User: What surface of the target does this antibody Fv cover? The target is a multi-ubiquitin domain-containing protein from Sulfurimonadaceae.

Target: MSQDHVKGHLDDAPGQNKEYSIVINGVQVVVDQHKLCYKDILQLQNLPYDANNPYIVKYDRGHGNAEGSMDPSDCIPIKDGMVFNVTPTNKS

Starting design: VH: EVQLQQSGAELVKPGASVKLSCTASGFTDTSYKMHWVKQRPEQGLEWIGRIDTGDGILKYDPKFQGKATITADTSSNSAYLQLSSLTSEDTAVYYCSRDADDIPMAYWGQGTLVTVSA VL: DIQMTQSPSSLSASLGGKVTITCKASQDIYSWLAWYQHKPGKGPRLLIHYASRLQPGIPSRFSGSGSGRDYSFSISNLEPEDIATYYCLQRYGPATFGGGTKLEIK

Predicted structure:
């Protein structure tokens, strides 16, 4: 039990209450969604997704050691220790 | 040099199934998105769907759900499109296309003609 | 589902001239748009991605612009090799192509 989920509150979550620890651009982030979409990753970094310079979102250490990239239509299942790298496509 | 090589033309009967292949060579990425695209005679390009070989997740255009099945075999660097219950509407050229890292559908195969004829 | 309306469906132009093709999306696609050249018997060829970025090896007489829902593609100094059908593609959602523009050069 990692923190503030104390017995005595509403225990109506289906099966279990889970939080996931992931890394985005080298910074640890805790989320409670079992799936994150491209927009969610940008929002967690306070980055716009409506700019003319789209961001590249890459991930590693997914389920089964999956790695790849996300486009705006992608949502992927989350697991503890996943690593995301978010970089602008045109800022280099 | 990178290349997507597709299987040869198919002549098939209505009601049958066909499985088309697309083999990648010269690529260094371990996971990628592979798409399939249909073009009927004298018509435009239609996206069928894609597989992400990194996590196995599939997406299909609703028009092709139940018609098309996309799979991949990473050990042979190949992706496949299976078409079922063929009709004359399935007569088309089918292309595979692969995303480059940050560039959507950057590489294309040469196309495979499927002809459905009684 | 994001629909792409490409205009015109066909056009004819003179060698050395300039043409412009447009694609309008049914919603904002935030520059997740590409332009392809397609000649019979070959796979499509990517010319421009992210609305305005020219692919390596593509002549600079090809260009793209736009944002939001409205995107344009132009070819200047038309050459005979430019006879082809051109398509836009959006990738903000599941991929959809524009209806295509058949270019003839007289």
């Amino acid at each position: 039990m990692s923190q503030d989920h104390v017995k005595g509150h509403l225990d109506d979550a289906p099966g279990q209450n889970k939080e996931y620890s992931i890394v985005i651009n080298g910074v640890q982030v805790v989320v409670d969604q079992h799936k994150l979409c491209y927009k969610d990753i940008l929002q967690l970094q306070n980055l716009p997704y409506d700019a003319n310079n789209p961001y590249i979102v890459k991930y590693d250490r997914g389920h089964g050691n999956a790695e790849g990239s996300m486009d705006p239509s992608d949502c992927i299942p989350i697991k503890d220790g996943m690593v995301f790298n978010v970089t602008p496509t045109n800022k280099s | 040099e990178v290349q997507l090589q597709q299987s040869g033309a198919e002549l098939v009967k209505p009601g049958a199934s066909v499985k088309l292949s697309c083999t990648a060579s010269g690529f260094t990425d371990t996971s990628y998105k592979m798409h399939w695209v249909k073009q009927r005679p004298e018509q435009g390009l239609e996206w069928i769907g894609r597989i992400d070989t990194g996590d196995g997740i599939l997406k299909y255009d609703p028009k092709f759900q139940g018609k098309a099945t996309i799979t991949a075999d990473t050990s042979s660097n190949s992706a496949y499109l299976q078409l079922s219950s063929l009709t004359s509407e399935d007569t088309a050229v089918y292309y595979c296309s692969r995303d480059a890292d940050d560039i959507p559908m950057a590489y294309w195969g040469q196309g495979t003609l499927v002809t459905v004829s009684a | 589902d994001i629909q792409m309306t490409q205009s015109p469906s066909s056009l004819s132009a003179s060698l050395g001239g300039k043409v412009t093709i447009t694609c309008k999306a049914s919603q904002d696609i935030y520059s997740w748009l590409a332009w392809y050249q397609h000649k019979p018997g070959k796979g499509p060829r990517l010319l421009i991605h992210y609305a305005s970025r020219l692919q390596p090896g593509i002549p600079s007489r090809f260009s793209g612009s736009g944002s939001g829902r409205d995107y344009s593609f132009s070819i200047s100094n038309l050459e005979p090799e430019d006879i082809a059908t051109y398509y836009c593609l959006q990738r903000y959602g599941p991929a959809t192509f524009g209806g295509g523009t058949k270019l003839e050069i007289k």

Advisor: It covers mostly loops and adjoining strands. The heavy chain meets target I56, K58 and Y59 and the acidic loop running from E67 to D74. The light chain shares that loop at D71 and P72, and also covers target D50, N52, P54 and T89. Numbering is sequential along each chain, not by an antibody scheme. All structures and outcomes here come from computation, with no experiment behind them. Each round is compared with the baseline, the best design so far.

User: Tell me if light-chain Y50T compromises predicted binding.

Advisor: Yes, predicted binding is severely compromised. The CDR-L2 tyrosine rests against target P54 and T89, and with threonine no reliable complex emerges. Aromatic rings stack well on proline, and a short side chain probably cannot fill that space.

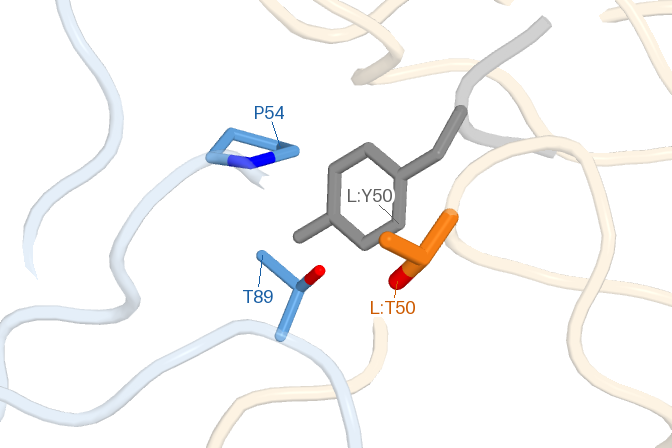
Light-chain Y50T beside target P54 and T89, with the old side chain gray, the new one orange and target residues blue. Here and below, any dashes link polar atoms that lie close in one sampled model; the discussion ignores those that don't recur across predictions.

User: Is heavy-chain K59S likely to strengthen binding?

Advisor: No, it is predicted to be about neutral. The CDR-H2 lysine hydrogen-bonds to target S73 and forms a salt bridge with D74, while serine makes no lasting contact. New contacts, including heavy-chain I57 against target I76, may compensate. The baseline keeps lysine.

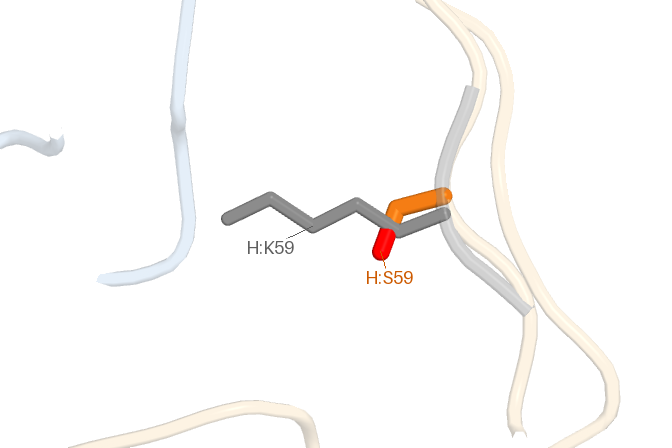
Heavy-chain K59S, with the old binder laid onto the new pose and no target residue near enough to draw.

User: Does heavy-chain D101E help or hurt?

Advisor: Neither, in the prediction. Both acids form a salt bridge from CDR-H3 to target K58, which may be what matters here. Glutamate adds packing against K58 and a backbone hydrogen bond to target S69, without clear benefit, so aspartate stays.

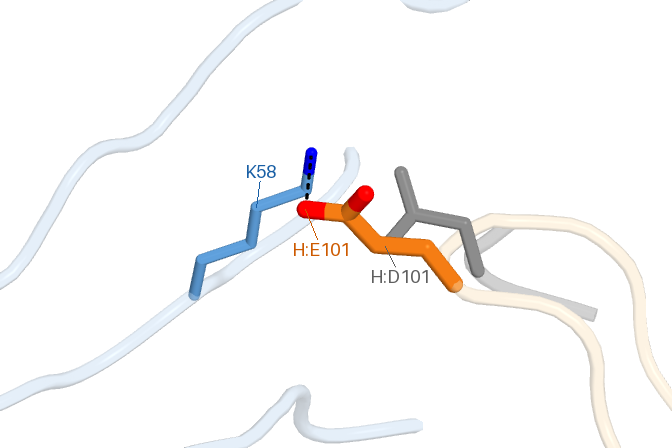
Heavy-chain D101E beside target K58.

User: True or false: heavy-chain A106P + light-chain P94G makes a weaker predicted binder.

Advisor: False, it is predicted to be stronger, and both substitutions enter the baseline. Heavy-chain position 106 has no stable target contact before or after, and light-chain 94 goes from grazing target S73 to grazing D71. Elsewhere, heavy-chain R50 and K59 gain salt bridges to target D71, while heavy-chain K33 and R50 lose theirs to D74. Adding one proline and removing another may reshape the two CDR3 loops, but neither can be credited alone.

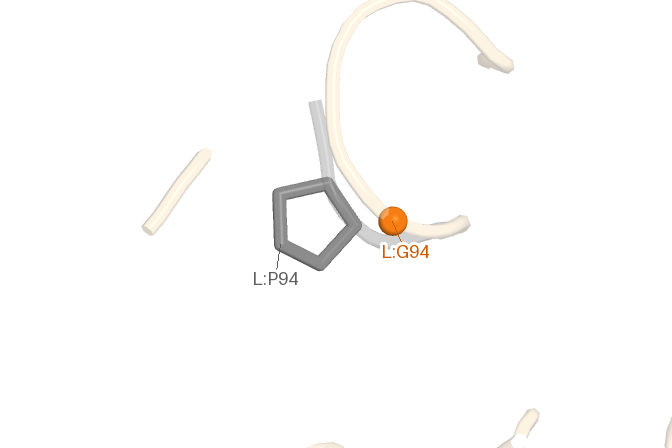
Light-chain P94G, with the old binder laid onto the new pose and no target residue within drawing range.

User: Is heavy-chain K33R + light-chain Y92V a predicted gain of affinity?

Advisor: No, predicted affinity falls sharply. Heavy-chain K33 hydrogen-bonds to target S69 and pairs with D71, while light-chain Y92 engages target Y49, P72 and S73. The variant cannot be placed with confidence. Arginine keeps the charge but is bulkier, and valine lacks tyrosine's reach and hydroxyl, so either could be responsible.

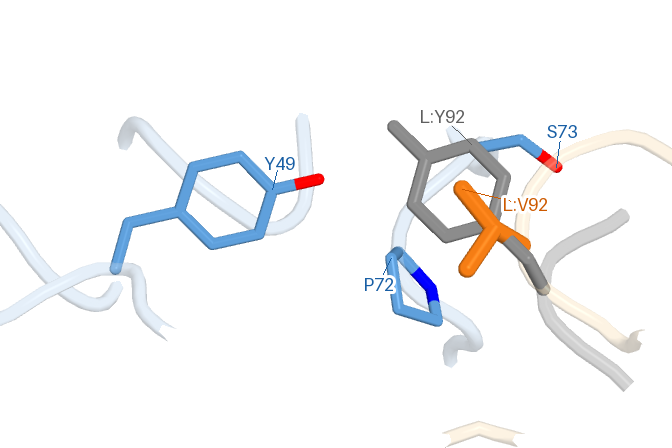
Light-chain Y92V with target Y49, P72 and S73.

User: Could you say whether light-chain A95Q is a favourable change?

Advisor: Yes, it is computed to be favourable, and it joins the baseline. Alanine in CDR-L3 makes no consistent contact, whereas the longer, polar glutamine just reaches target D71. The binder also shifts: heavy-chain R50 regains target D74 and heavy-chain K59 gains hydrogen bonds to S73, while heavy-chain K33 loses its bridge to D71. The gain may owe more to this rearrangement than to glutamine's faint contact.

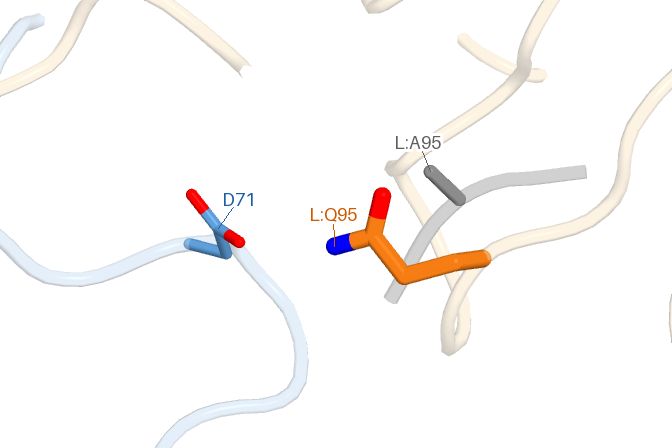
Light-chain A95Q near target D71.

User: Tell me if heavy-chain S31D compromises modelled binding.

Advisor: No, modelled binding is intact. Both residues hydrogen-bond from CDR-H1 to the backbone of target E67. Aspartate adds packing against E67 but brings two negative charges together, and these effects may cancel. Serine stays.

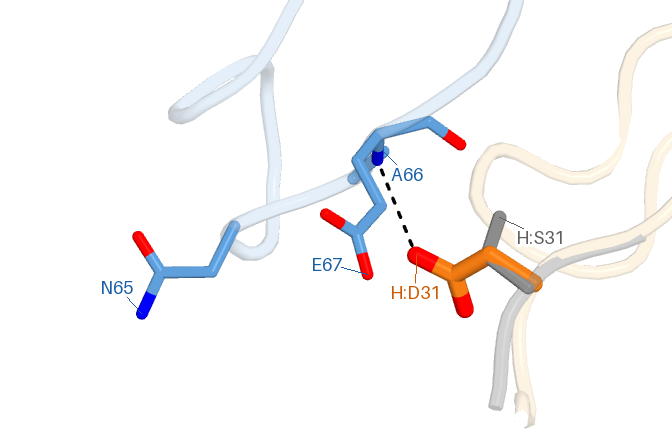
Heavy-chain S31D beside target N65, A66 and E67.

User: Is heavy-chain R50P + light-chain Y92M likely to strengthen binding?

Advisor: No, it is expected to weaken it greatly. In the baseline, heavy-chain R50 pairs with target D74 and light-chain Y92 lies against target P72. The variant has no dependable pose. Proline removes a positive charge and may distort the backbone, while methionine gives up the aromatic ring, but their costs cannot be separated.

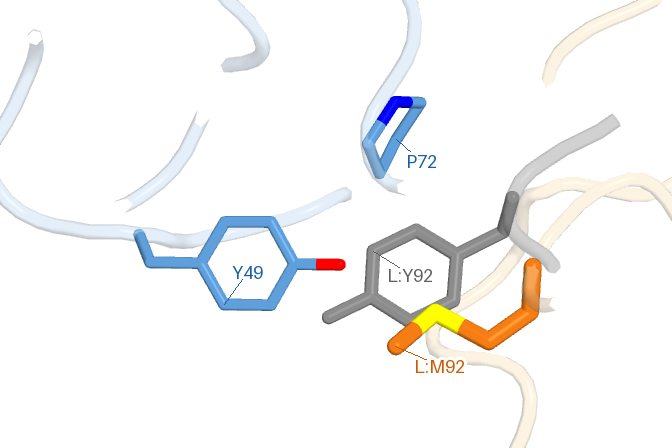
Light-chain Y92M with target Y49 and P72.

User: Does light-chain Y30L help or hurt?

Advisor: It hurts predicted binding. The CDR-L1 tyrosine covers target D50 and A51, while leucine settles against target Y49 instead. A broad, flat ring seems to suit this loop better than a branched aliphatic group.

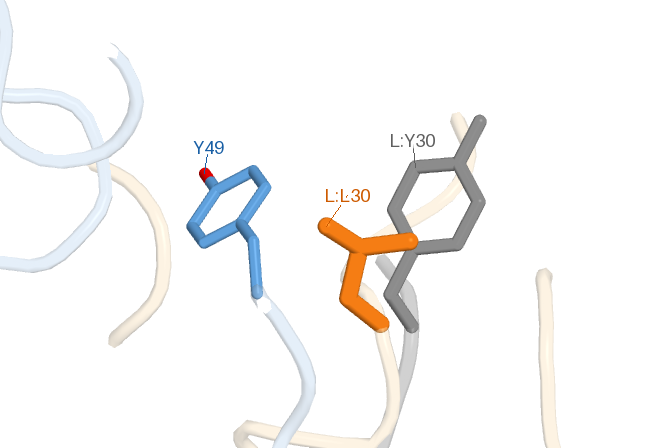
Light-chain Y30L near target Y49, with the old binder laid onto the new pose.

User: True or false: light-chain R53H + Y92E weakens predicted binding.

Advisor: False; predicted binding barely shifts. Histidine keeps arginine's packing against target T89 but loses the hydrogen bond to its backbone. Glutamate keeps the contact with target P72, and adds a salt bridge to K39 along with packing and a hydrogen bond to Y49. Gains and losses may balance, and neither substitution is kept.

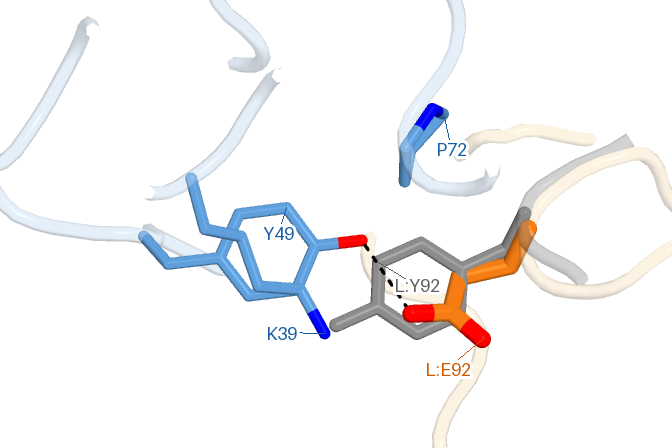
Light-chain Y92E among target K39, Y49 and P72.

User: Is heavy-chain D102G predicted to be a gain-of-affinity substitution?

Advisor: No, it greatly reduces computed affinity. The CDR-H3 aspartate sits against target I56. Glycine loses that contact and makes a backbone hydrogen bond to target S69, while heavy-chain D101 loses its own. Lost packing and a floppier loop are plausible causes.

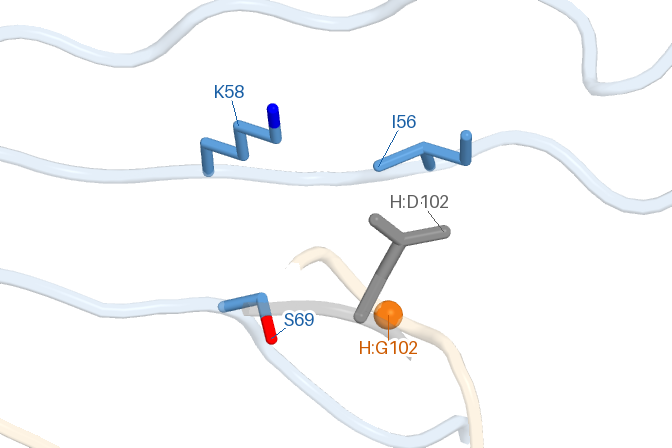
Heavy-chain D102G with target I56, K58 and S69.

User: Could you say whether heavy-chain D102S + light-chain R53T is favourable?

Advisor: No, the prediction is strongly unfavourable. Serine still touches target I56, as aspartate does. Threonine exchanges arginine's contacts with target T89 for a hydrogen bond to the backbone of N90. These modest differences do not readily explain so large a drop, and either substitution could be behind it.

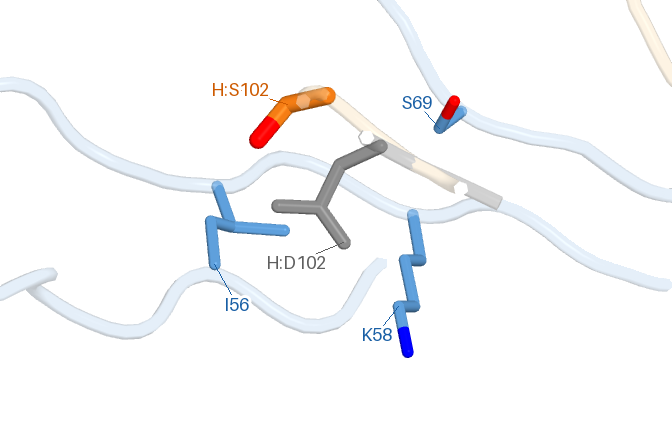
Heavy-chain D102S with target I56, K58 and S69.

User: Tell me if light-chain W32Y compromises computed binding.

Advisor: Yes, computed binding suffers badly. The CDR-L1 tryptophan spans target Y38, P54, D71 and P72, and tyrosine yields no convincing complex. Being aromatic is apparently not enough, and the larger double ring may be needed to reach both prolines.

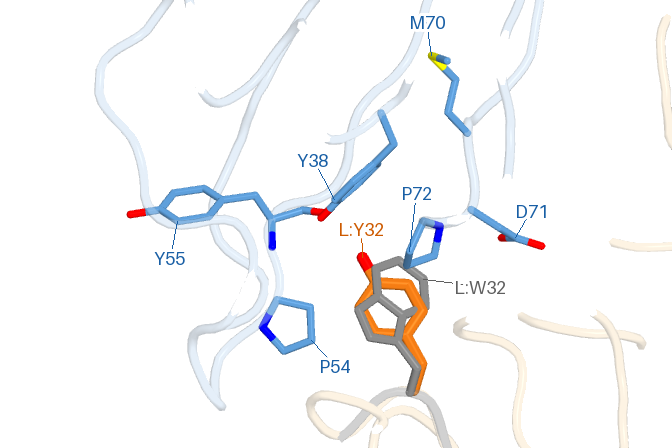
Light-chain W32Y laid onto the earlier design's pose, with target Y38, P54, Y55, M70, D71 and P72.

User: Is heavy-chain D52P + D102G likely to strengthen binding?

Advisor: No, predicted binding is much weaker. Proline removes the hydrogen bond from heavy-chain D52 to target Y59, and glycine again trades packing against target I56 for a backbone bond to S69. Heavy-chain D101 also loses its salt bridge to target K58. D102G is very damaging alone, so the cost of D52P remains unclear.

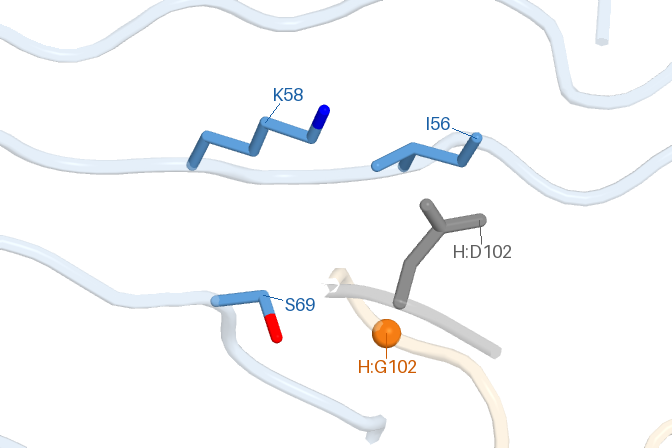
Heavy-chain D102G beside target I56, K58 and S69.

User: Does heavy-chain A100S + light-chain Q95R help or hurt?

Advisor: It helps predicted binding, and the pair is carried into the baseline. Where glutamine only brushes target D71, arginine forms a salt bridge, adding positive charge against the acidic loop. Heavy-chain position 100 has no persistent contact as alanine or serine. Elsewhere, heavy-chain K33 gains a hydrogen bond to target Y59 and heavy-chain I57 meets target P77, though some other contacts go. The salt bridge is a plausible explanation, but neither substitution is tested alone.

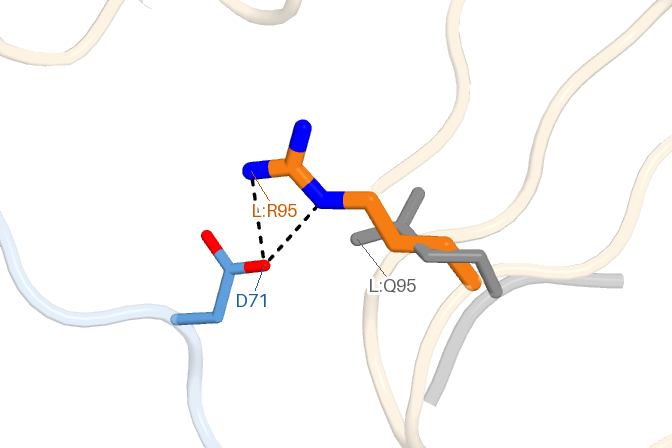
Light-chain Q95R beside target D71.

User: True or false: heavy-chain D55V + P104I makes a weaker modelled binder.

Advisor: True, it is modelled as weaker. Heavy-chain position 55 moves from target A66 to I76, while position 104 makes no regular contact either way. Heavy-chain K33 and D52 both lose their hydrogen bonds to target Y59. New salt bridges to target D71 and D74 apparently do not compensate, though the loss cannot be assigned to one substitution.

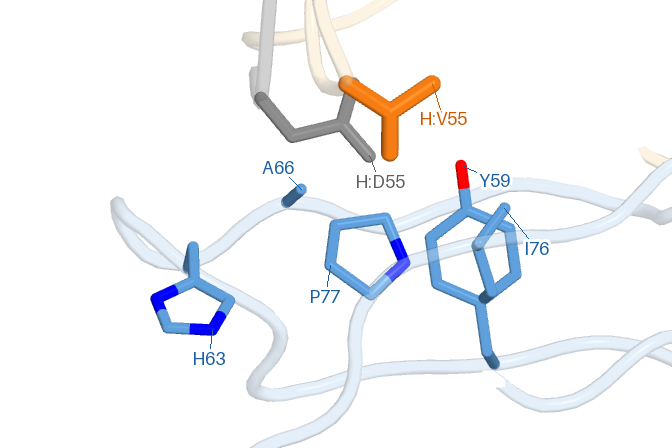
Heavy-chain D55V with target Y59, H63, A66, I76 and P77.

User: Is heavy-chain S31F + light-chain W32Y an expected gain of affinity?

Advisor: No, expected affinity drops steeply. Heavy-chain S31 touches target A66 and bonds to the E67 backbone, and light-chain W32 lies across target Y38, P54 and P72. No trustworthy pose emerges for the variant. W32Y does this by itself, so the round says little about phenylalanine.

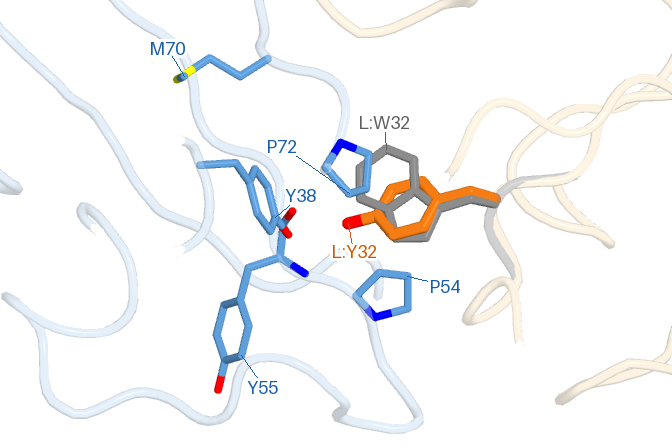
Light-chain W32Y laid onto the earlier design's pose, with target Y38, P54, Y55, M70 and P72.

User: Which design is best overall?

Advisor: The one carrying heavy-chain A100S + A106P and light-chain P94G + A95R, with the arginine reached by way of glutamine. It is predicted to bind far better than the start, and its interface is modelled with confidence.

Final design: VH: EVQLQQSGAELVKPGASVKLSCTASGFTDTSYKMHWVKQRPEQGLEWIGRIDTGDGILKYDPKFQGKATITADTSSNSAYLQLSSLTSEDTAVYYCSRDSDDIPMPYWGQGTLVTVSA VL: DIQMTQSPSSLSASLGGKVTITCKASQDIYSWLAWYQHKPGKGPRLLIHYASRLQPGIPSRFSGSGSGRDYSFSISNLEPEDIATYYCLQRYGGRTFGGGTKLEIK

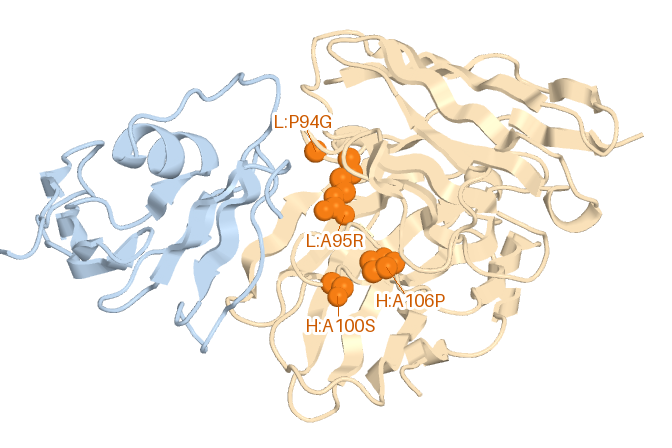
The whole final complex, with the target pale blue, the binder pale orange and side chains that differ from the start as orange spheres.

User: What does this target want from a binder?

Advisor: The predictions favour large aromatics on and around the target's P54 and P72. Light-chain W32 spans both, light-chain Y50 covers P54, I56 and T89, and light-chain Y30 covers D50. They also favour a side chain against target I56, supplied by heavy-chain D102, and accept either acid at heavy-chain 101 opposite target K58.

The acidic loop appears to suit positive partners: light-chain R91 and R95 for target D71, and heavy-chain R50 and K59 for D74, although that lysine is replaceable by serine. Polar heavy-chain K33 and D52 hydrogen-bond to target Y59. Heavy-chain S31D is tolerated, as is light-chain R53H + Y92E.

All the predicted gains come from CDR3 positions that begin with little or no target contact, so the predictions favour varying those while keeping the central contacts. They argue against shrinking light-chain Y30, W32 or Y50, against glycine at heavy-chain 102 and, less certainly because the evidence comes from paired substitutions, against proline at heavy-chain 50 or 52.